# Mutating a minibinder against an SgcJ/EcaC family oxidoreductase

## The starting design

The starting design is a 69-residue minibinder with four helices, modelled against an SgcJ/EcaC family oxidoreductase from Bacteroidota. All structures and binding changes here come from a model's assessment of each variant, and none is measured.

Target sequence: MIWKIFLFRKQEAMTDEQIIRDKITTLGDIFKNPNDELFNTLFTADCDYITFMGEHLKGIKENLRVHTALANNWLFKGAELFTDIKQIKFPAENVAIVIATGAIKFRWQKKVNKKRLSINTNVFVKQNADWKIASFQNNRIKAPNFIQRLMMGK

Starting binder sequence: MKKTAKQVARDPLEEMRPDMPESAFQQLISILDGTEDGPYSEEGVDDILFEVFIKFFKQNGYEFFFSFF

The two are predicted to dock like this:
């Protein structure tokens, strides 16, 4: 029965969603121990990485160089990235869009400061049964201040 | 012994001192000294330290690191 064969194969393989969730979990390591193997597992060779400040890191080599510089900085010693997936969508069979929040816990903190959350878009592409980040864009989650609230409430 | 938020905020900077250039440490202390104080709380200490590091990065042209705060 063909239907039973498809069910057995489905049960034995990781889902696309499980692979993507594992990749997001592995992103936590880009601050601790950035290296070629880790980045090749996570990012496409021509990936775009856009920081909260709007800086565009073009390609996996620039992305790795920047994260290596961060990992060697005295401020980032002992820092941990925490990620919370908010949404996963599959607009095409080989494309996934992940919305997540992120925060870095620095070594002086007992817990993550929720005033310093970011929200990000991760565009994943599927190649050879694997998923990699082709584009990452970060933004700061900020509550509007008093002046901004006045301007918005007009 | 009733330390203020600013007095407690000095402790993490002292702990990090061996890992940074001495000129960076002195600049961070100078910024901390000019920061508004308040009664101790974990949130207050954290807010002071983020303000200090943000000012330090602005003064040194390291705005890129804000993307990770």
């Amino acid at each position: 029965m063909i239907w039973k064969i498809f069910l057995f194969r489905k049960q034995e393989a990781m889902t696309d969603e499980q692979i993507i969730r594992d990749k997001i979990t592995t992103l936590g390591d880009i601050f601790k121990n950035p290296n070629d193997e880790l980045f090749n597992t996570l990012f496409t060779a021509d990936c775009d990485y856009i920081t909260f400040m709007g800086e565009h890191l073009k390609g996996i080599k620039e992305n790795l160089r920047v994260h290596t510089a961060l990992a060697n900085n005295w401020l980032f010693k002992g820092a941990e990235l925490f990620t919370d997936i908010k949404q996963i969508k599959f607009p095409a069979e080989n494309v996934a869009i992940v919305i997540a929040t992120g925060a870095i816990k620095f070594r002086w903190q007992k817990k993550v400061n929720k005033k310093r959350l970011s929200i990000n878009t991760n565009v994943f592409v599927k190649q050879n049964a694997d998923w990699k980040i082709a584009s990452f864009q970060n933004n700061r989650i900020k509550a509007p201040n008093f002046i901004q609230r006045l301007m918005m409430g007009k | 012994m009733k330390k203020t938020a600013k007095q407690v905020a000095r402790d993490p900077l002292e702990e990090m001192r061996p890992d940074m250039p001495e000129s960076a440490f002195q600049q961070l202390i100078s910024i901390l000294d000019g920061t508004e104080d308040g009664p101790y709380s974990e949130e207050g200490v954290d807010d002071i330290l983020f303000e200090v590091f943000i000012k330090f990065f602005k003064q040194n042209g390291y705005e890129f690191f804000f993307s990770f705060f």

Binder helices 1 to 3 gather around the target's W74, L75 and W108. The binder's M20, L28 and F56 lie against W74, its P12, L49 and F50 lie against W108, and its F53 spans both. Nearby, the binder's acidic D19, E42 and D47 pair with basic target side chains, while its D46 hydrogen bonds to the loop carrying W108.

Helix 4 covers a neighbouring surface. Binder S67 hydrogen bonds to target T51, and binder F68 sits among target F31, L70, F76 and I104. The binder's terminal F69 rests on target L75 and F106.

Each mutant is compared with the parent, meaning the best design up to that point. Mutations always refer to the binder.

## M20W

With M20W, the binder is predicted to grip the target worse. M20 sits in the loop after helix 1 and touches target W74. The tryptophan also reaches target L75 and W108, and binder P21 and A24 come against W74. In exchange, binder L28 leaves W74, and the salt bridges from binder D19 to target K77 and from binder E42 to target K110 break. Making room for the large ring may cost more than its new contacts return. The starting design remains the parent.

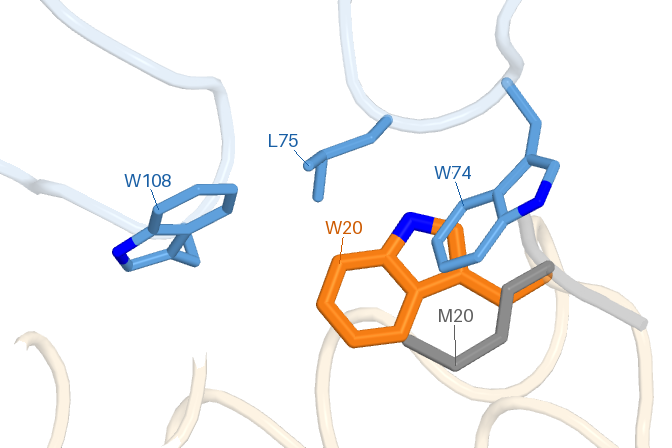
M20W beside target W74, L75 and W108, with the old binder laid onto the new pose, the old side chain gray, the new one orange and target residues blue. Throughout, dashed lines are the polar contacts of just the one model drawn; a bond that most other predictions lack is treated as absent in the text.

## F64I+F66L

The F64I+F66L mutant is a better predicted binder than the parent. Both mutations replace aromatic rings on helix 4 with smaller aliphatic groups. I64 keeps the contact with target E55 but loses target V66, and L66 only grazes target F52 and M53, where F66 lay against M53.

The gains appear elsewhere: binder F68 adds target Y49 and H67, and binder E43 forms a salt bridge with target K115. Less bulk may let helix 4 seat F68 more fully, although this pair does not separate the two contributions. Both mutations carry forward.

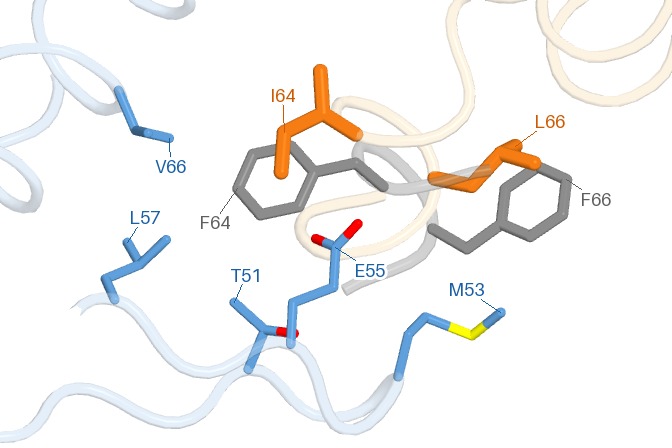
F64I+F66L with target T51, M53, E55, L57 and V66.

## P12I+F65V

The computed effect of P12I+F65V on binding is favorable. In helix 1, I12 meets target W108 as the proline did. In helix 4, F65 rested on target L70 and N73, whereas V65 sits lightly near those residues and target L75 and F76. Binder F57 gains target W74, while binder M16 and F69 lose target W108.

Isoleucine restores a backbone NH that could steady helix 1, and valine could ease crowding under helix 4. Either or both may matter, and the double mutant becomes the parent.

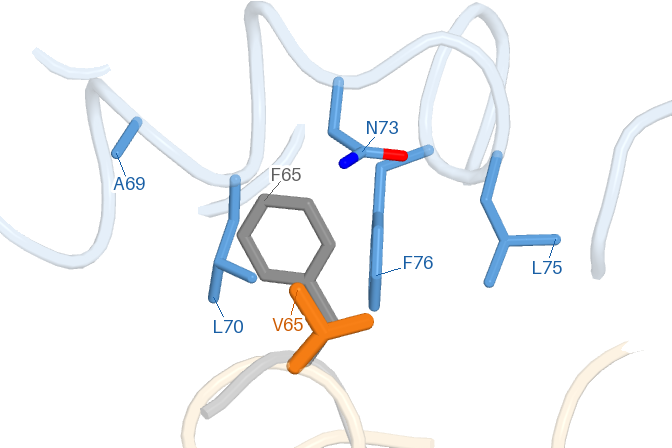
F65V with target A69, L70, N73, L75 and F76.

## F69L

If F69L is applied, binding is expected to go up. The terminal leucine keeps the phenylalanine's contacts with target L75 and F106, along with the backbone hydrogen bonds to target R116 and R140. Binder F57 picks up target N73, and binder F50 loses target N113. These small differences do not explain the gain, though leucine may fit this hydrophobic space more comfortably than a flat ring. F69L joins the parent.

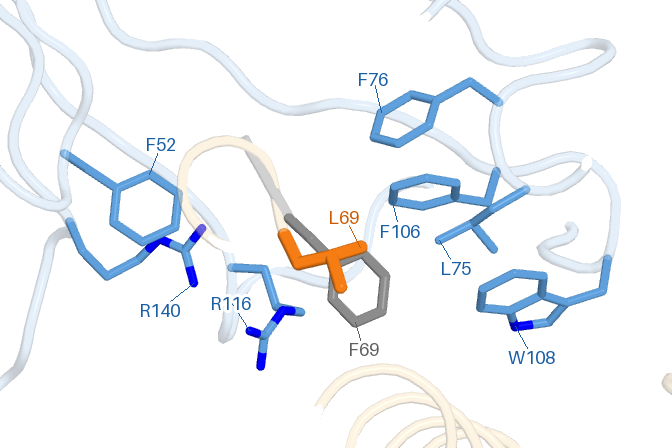
F69L among target L75, F76, F106, R116 and R140.

## Q7E+I64E

With Q7E+I64E, the modelled grip on the target is about the same. Position 7, in helix 1, makes no lasting target contact as either residue. On helix 4, I64 touches target E55 and V66 in the current parent, and E64 keeps V66 while forming a salt bridge with target R65.

Binder S67 gains a hydrogen bond to target E55, but binder E63 now lies close to that same acid. Repulsion and the cost of shedding water may offset the new polar contacts. Neither mutation is kept.

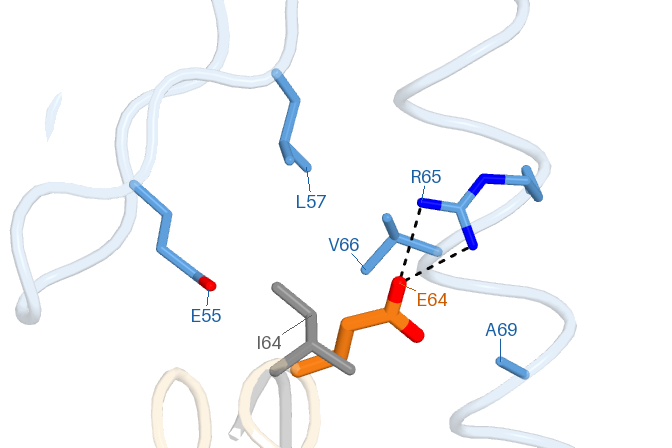
I64E with target E55, L57, R65, V66 and A69.

## D46H

The D46H mutant is a worse predicted binder than the parent. From helix 3, D46 hydrogen bonds to target W108, Q109 and N113. Histidine leans on W108 and Q109 but makes none of those bonds. New contacts from binder M16 to target W108 and from binder F50 to target N113 apparently do not compensate. A compact carboxylate can accept hydrogen bonds from several directions, which probably suits this target loop. D46 stays.

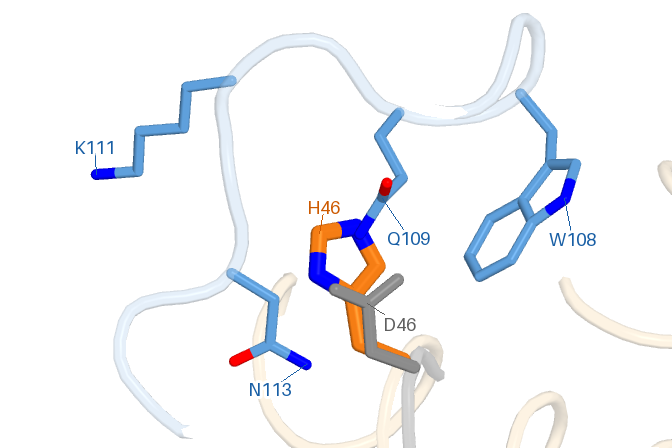
D46H with target W108, Q109, K111 and N113.

## D47I

The predicted effect of D47I on binding is neutral. This helix 3 aspartate forms a salt bridge with target K115, and isoleucine gives it up without finding another partner. Exposed salt bridges often contribute little because water competes for both charges, and binder E43 also pairs with K115. The neighbouring aspartates at 46 and 47 thus seem to differ in importance. The parent is unchanged.

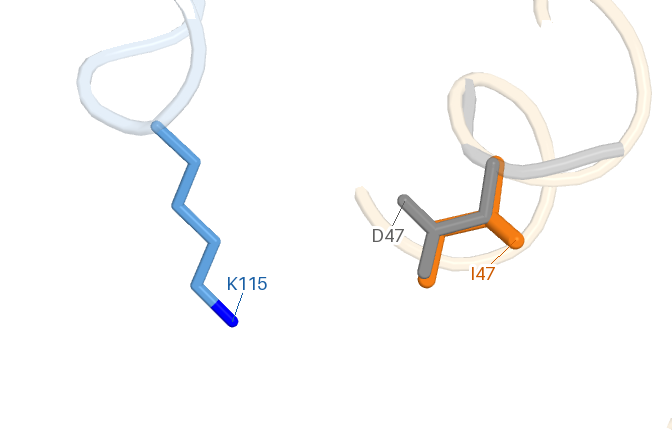
D47I with target K115.

## I54Y

If I54Y is applied, binding is expected to stay flat. I54, on helix 3, only brushes target R116. The longer tyrosine reaches F146 and L150 near the target's C-terminus, while binder L69 loses target F106. The gain at the edge may be balanced by the loss within the main site, or the new contacts may simply be worth little. I54Y is not carried forward.

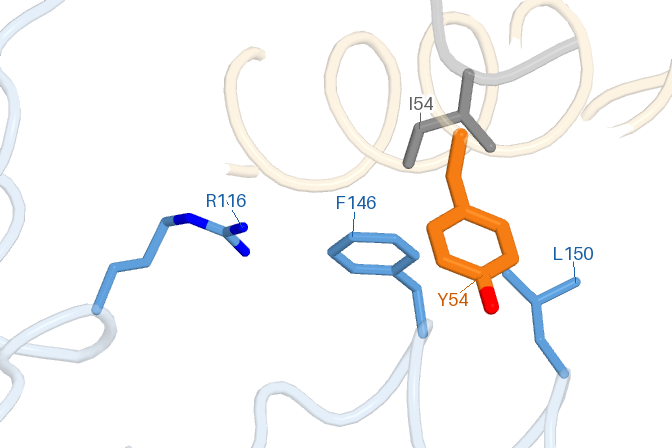
I54Y with target R116, F146 and L150.

## L69Q

With L69Q, the binder is predicted to grip the target far worse. The terminal residue loses its hydrophobic contacts with target L75 and F106 and its backbone hydrogen bonds to target R116 and R140, leaving it just skimming target F52 and I104.

The disturbance extends into helix 4, where binder I64 loses target V66 and binder F68 loses target F31 and T51. A polar amide probably cannot settle where leucine does, and without that anchor the neighbouring backbone seems to slip too. L69 stays.

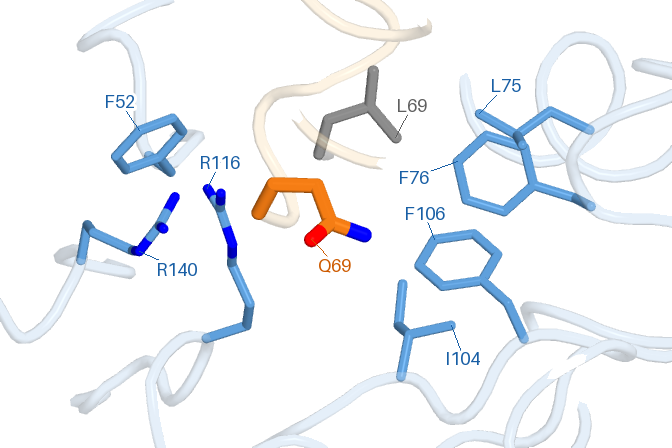
L69Q with target F52, L75, I104, F106, R116 and R140.

## M16S

The M16S mutant is modelled as a worse binder than the parent. M16 extends from helix 1 across target W74, L75 and R107. Serine makes a hydrogen bond to R107 but no longer covers the hydrophobic pair. The long, flexible methionine probably contributes more by burying that surface than serine does through a polar contact. The parent keeps M16.

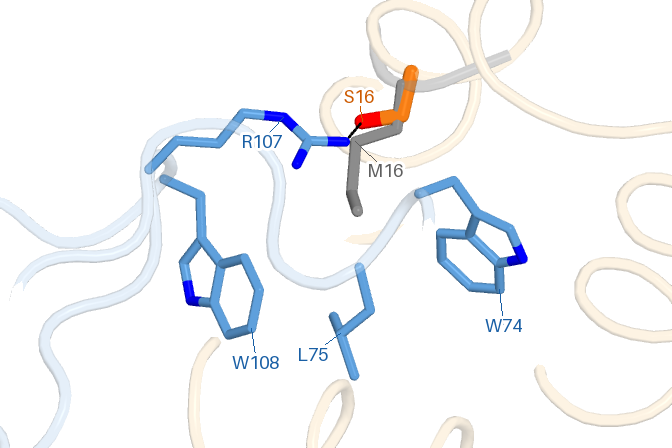
M16S with target W74, L75, R107 and W108.

## L49F+L69R

The computed effect of L49F+L69R on binding is strongly detrimental. On helix 3, F49 still touches target W108. R69, however, abandons the leucine's contacts and backbone hydrogen bonds. It lies among target F31, Y49, H67 and I104, hydrogen bonding to the tyrosine and histidine.

The binder shifts on the target, and its M16 loses target W74 and L75. Arginine seems to intrude on the pocket that binder F68 fills in the parent, but the added bulk at binder position 49 could also be responsible. Both mutations are dropped.

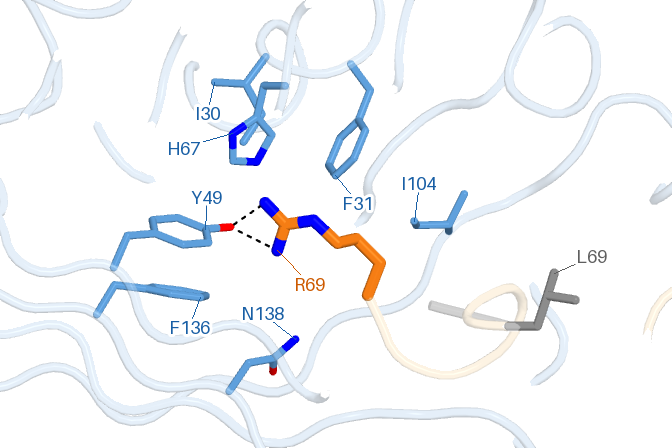
L69R with target F31, Y49, H67 and I104, the old binder laid onto the new pose.

## L49D+L69H

If L49D+L69H is applied, predicted binding goes down sharply. This mutant cannot be placed reliably on the target, so there are no new contacts to interpret. It removes both the helix 3 leucine that meets target W108 and the terminal leucine that meets target L75 and F106. Polar replacements plausibly weaken both hydrophobic patches, though their shares are unknown. The parent stands.

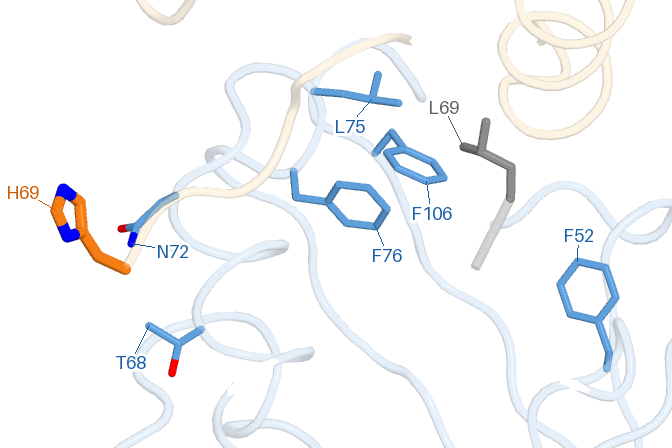
L69H with target F52, T68, N72, L75, F76 and F106, the mutant laid onto the parent's pose.

## F50D

With F50D, the modelled grip on the target is worse. F50 projects from helix 3 against target F106, W108 and R116. Aspartate forms a salt bridge with R116 but gives up the aromatic neighbours, while binder M16 gains target W108. The ion pair apparently cannot repay the lost packing and the cost of placing a charge beside nonpolar rings. F50 stays.

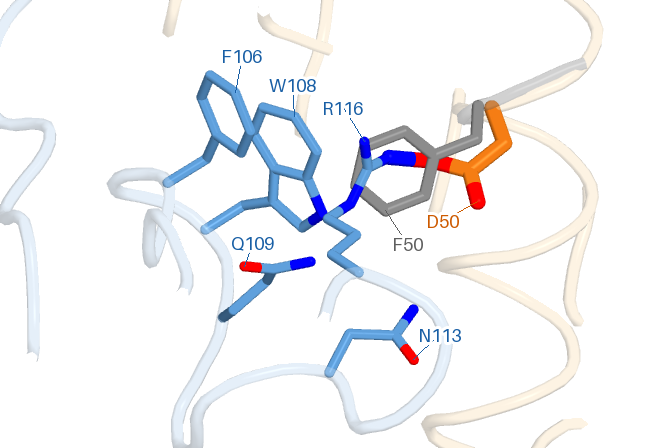
F50D with target F106, W108, Q109, N113 and R116.

## L49Y

The L49Y mutant is a far worse predicted binder than the parent. Tyrosine touches target W108 from helix 3 just as leucine does. Elsewhere, binder M16 loses target L75, and binder E42 comes against target K110.

These modest changes do not account for so large a drop. One possibility is that the space beside W108 cannot take an aromatic ring without strain. If so, L49F may have contributed to the earlier L49F+L69R result. The parent keeps L49.

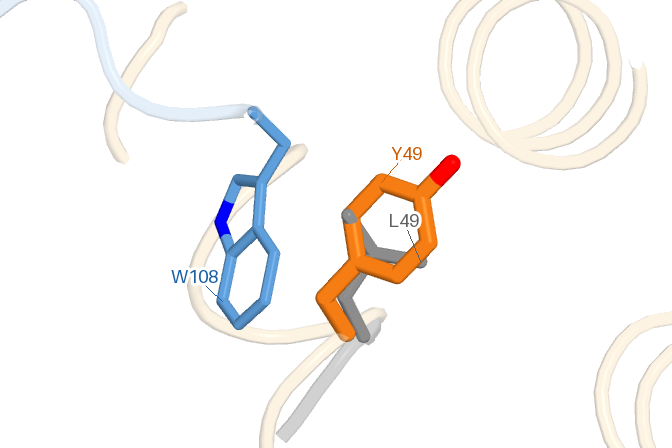
L49Y with target W108.

## L66F

The predicted effect of L66F on binding is detrimental. This mutation restores the starting residue in helix 4, and both side chains make only glancing contact with target F52 and M53. Binder I64 loses target E55, while binder S67 gains a hydrogen bond to it.

Direct contacts offer little explanation, so the ring may act by nudging the helix. The reversal does show that leucine is favored in this background, suggesting that F66L contributed to the gain from F64I+F66L. L66 stays.

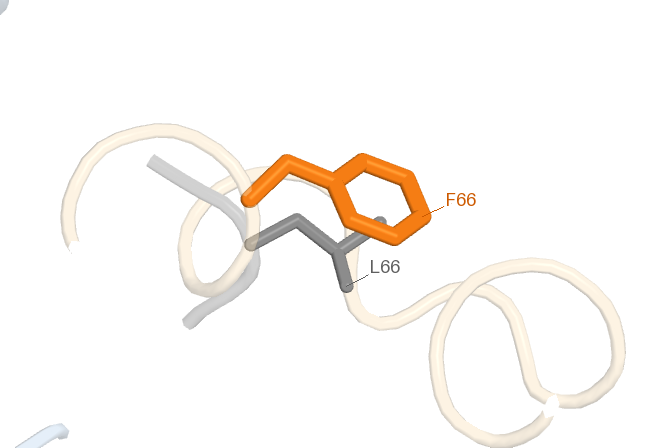
L66F, with no target residue close enough to be drawn.

## F53W+S67L

If F53W+S67L is applied, binding is expected to go down. On helix 3, F53 spans target W74, L75 and W108, whereas W53 retains only L75. On helix 4, L67 touches target T51 and E55 but loses target M53 and the serine's hydrogen bond to T51.

Contacts around target W74 also rearrange, with binder M16 and L28 leaving and binder D19 and P21 arriving. An oversized ring, a missing hydroxyl or both could explain the decline. Neither mutation is kept.

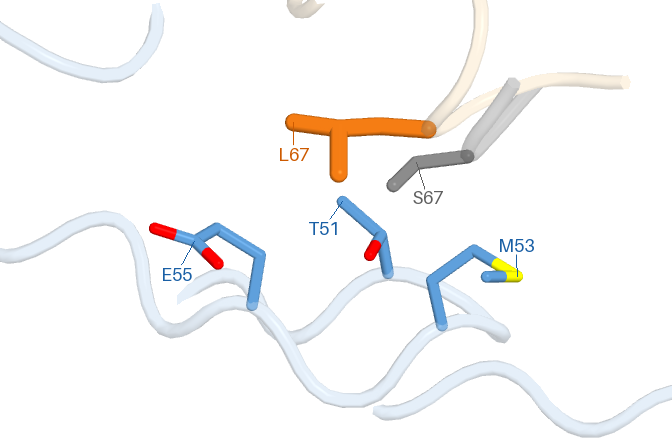
S67L with target T51, M53 and E55.

## F56G+F68Y

With F56G+F68Y, the binder is predicted to grip the target worse. Glycine removes the contact between binder position 56 and target W74, and it may loosen helix 3. On helix 4, Y68 stays in the pocket, hydrogen bonding to target H67 and touching target I104, but loses target Y49 and V66. Binder M16 also loses target L75. The cost of uncovering W74 cannot be separated from that of burying a hydroxyl. The parent is retained.

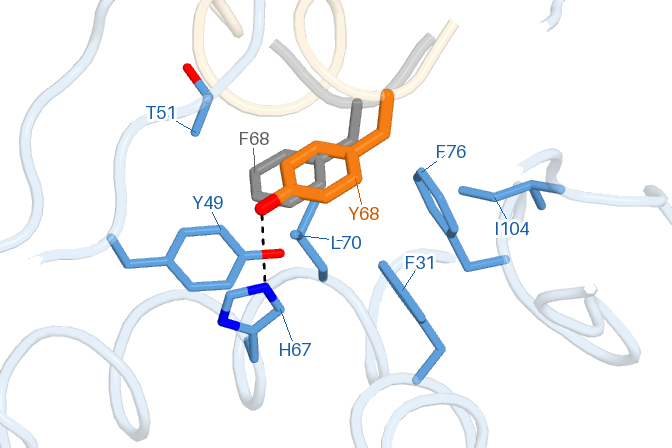
F68Y with target F31, Y49, T51, H67, L70, F76 and I104.

## The resulting design

The best design overall is P12I+F64I+F65V+F66L+F69L. It is predicted to bind far better than the start, and its interface is modelled with confidence.

Final binder sequence: MKKTAKQVARDILEEMRPDMPESAFQQLISILDGTEDGPYSEEGVDDILFEVFIKFFKQNGYEIVLSFL

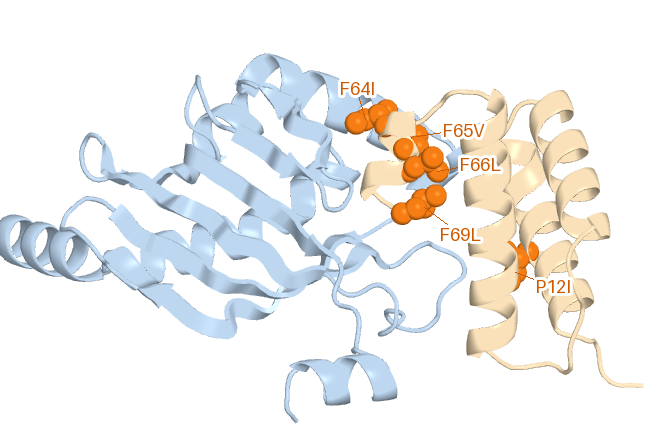
The whole final complex, with the target pale blue, the binder pale orange and the side chains that differ from the start as orange spheres.

## What this target wants from a binder

The predictions favor closely fitted hydrophobic cover over target W74, L75, F106 and W108. Single mutations support a long nonpolar side chain at binder position 16, methionine over tryptophan at 20, leucine at 49 and phenylalanine at 50. Binder I12, F53 and F56 belong to the same surface, though their evidence comes only from paired mutations.

At the binder's C-terminal end, the predictions favor F68 in the pocket lined by target F31, Y49, H67, L70 and F76, with smaller side chains around it. Leucine is preferred to phenylalanine at binder positions 66 and 69, while I64 and V65 each belong to a favorable pair. L69 appears especially important, resting on target L75 and F106 while its backbone engages target R116 and R140.

Among polar contacts, the clearest preference is for binder D46 and its hydrogen bonds to target W108, Q109 and N113. Binder S67, bonded to target T51, is reasonable to keep, although it is never tested alone. Binder positions 7, 47, 54 and 64 tolerate the polar or nonpolar swaps made at them.

The predictions argue against polar or charged residues at binder position 69, aromatic bulk at 20, 49 or 66, and trading the hydrophobic contacts at 16 or 50 for a hydrogen bond or salt bridge.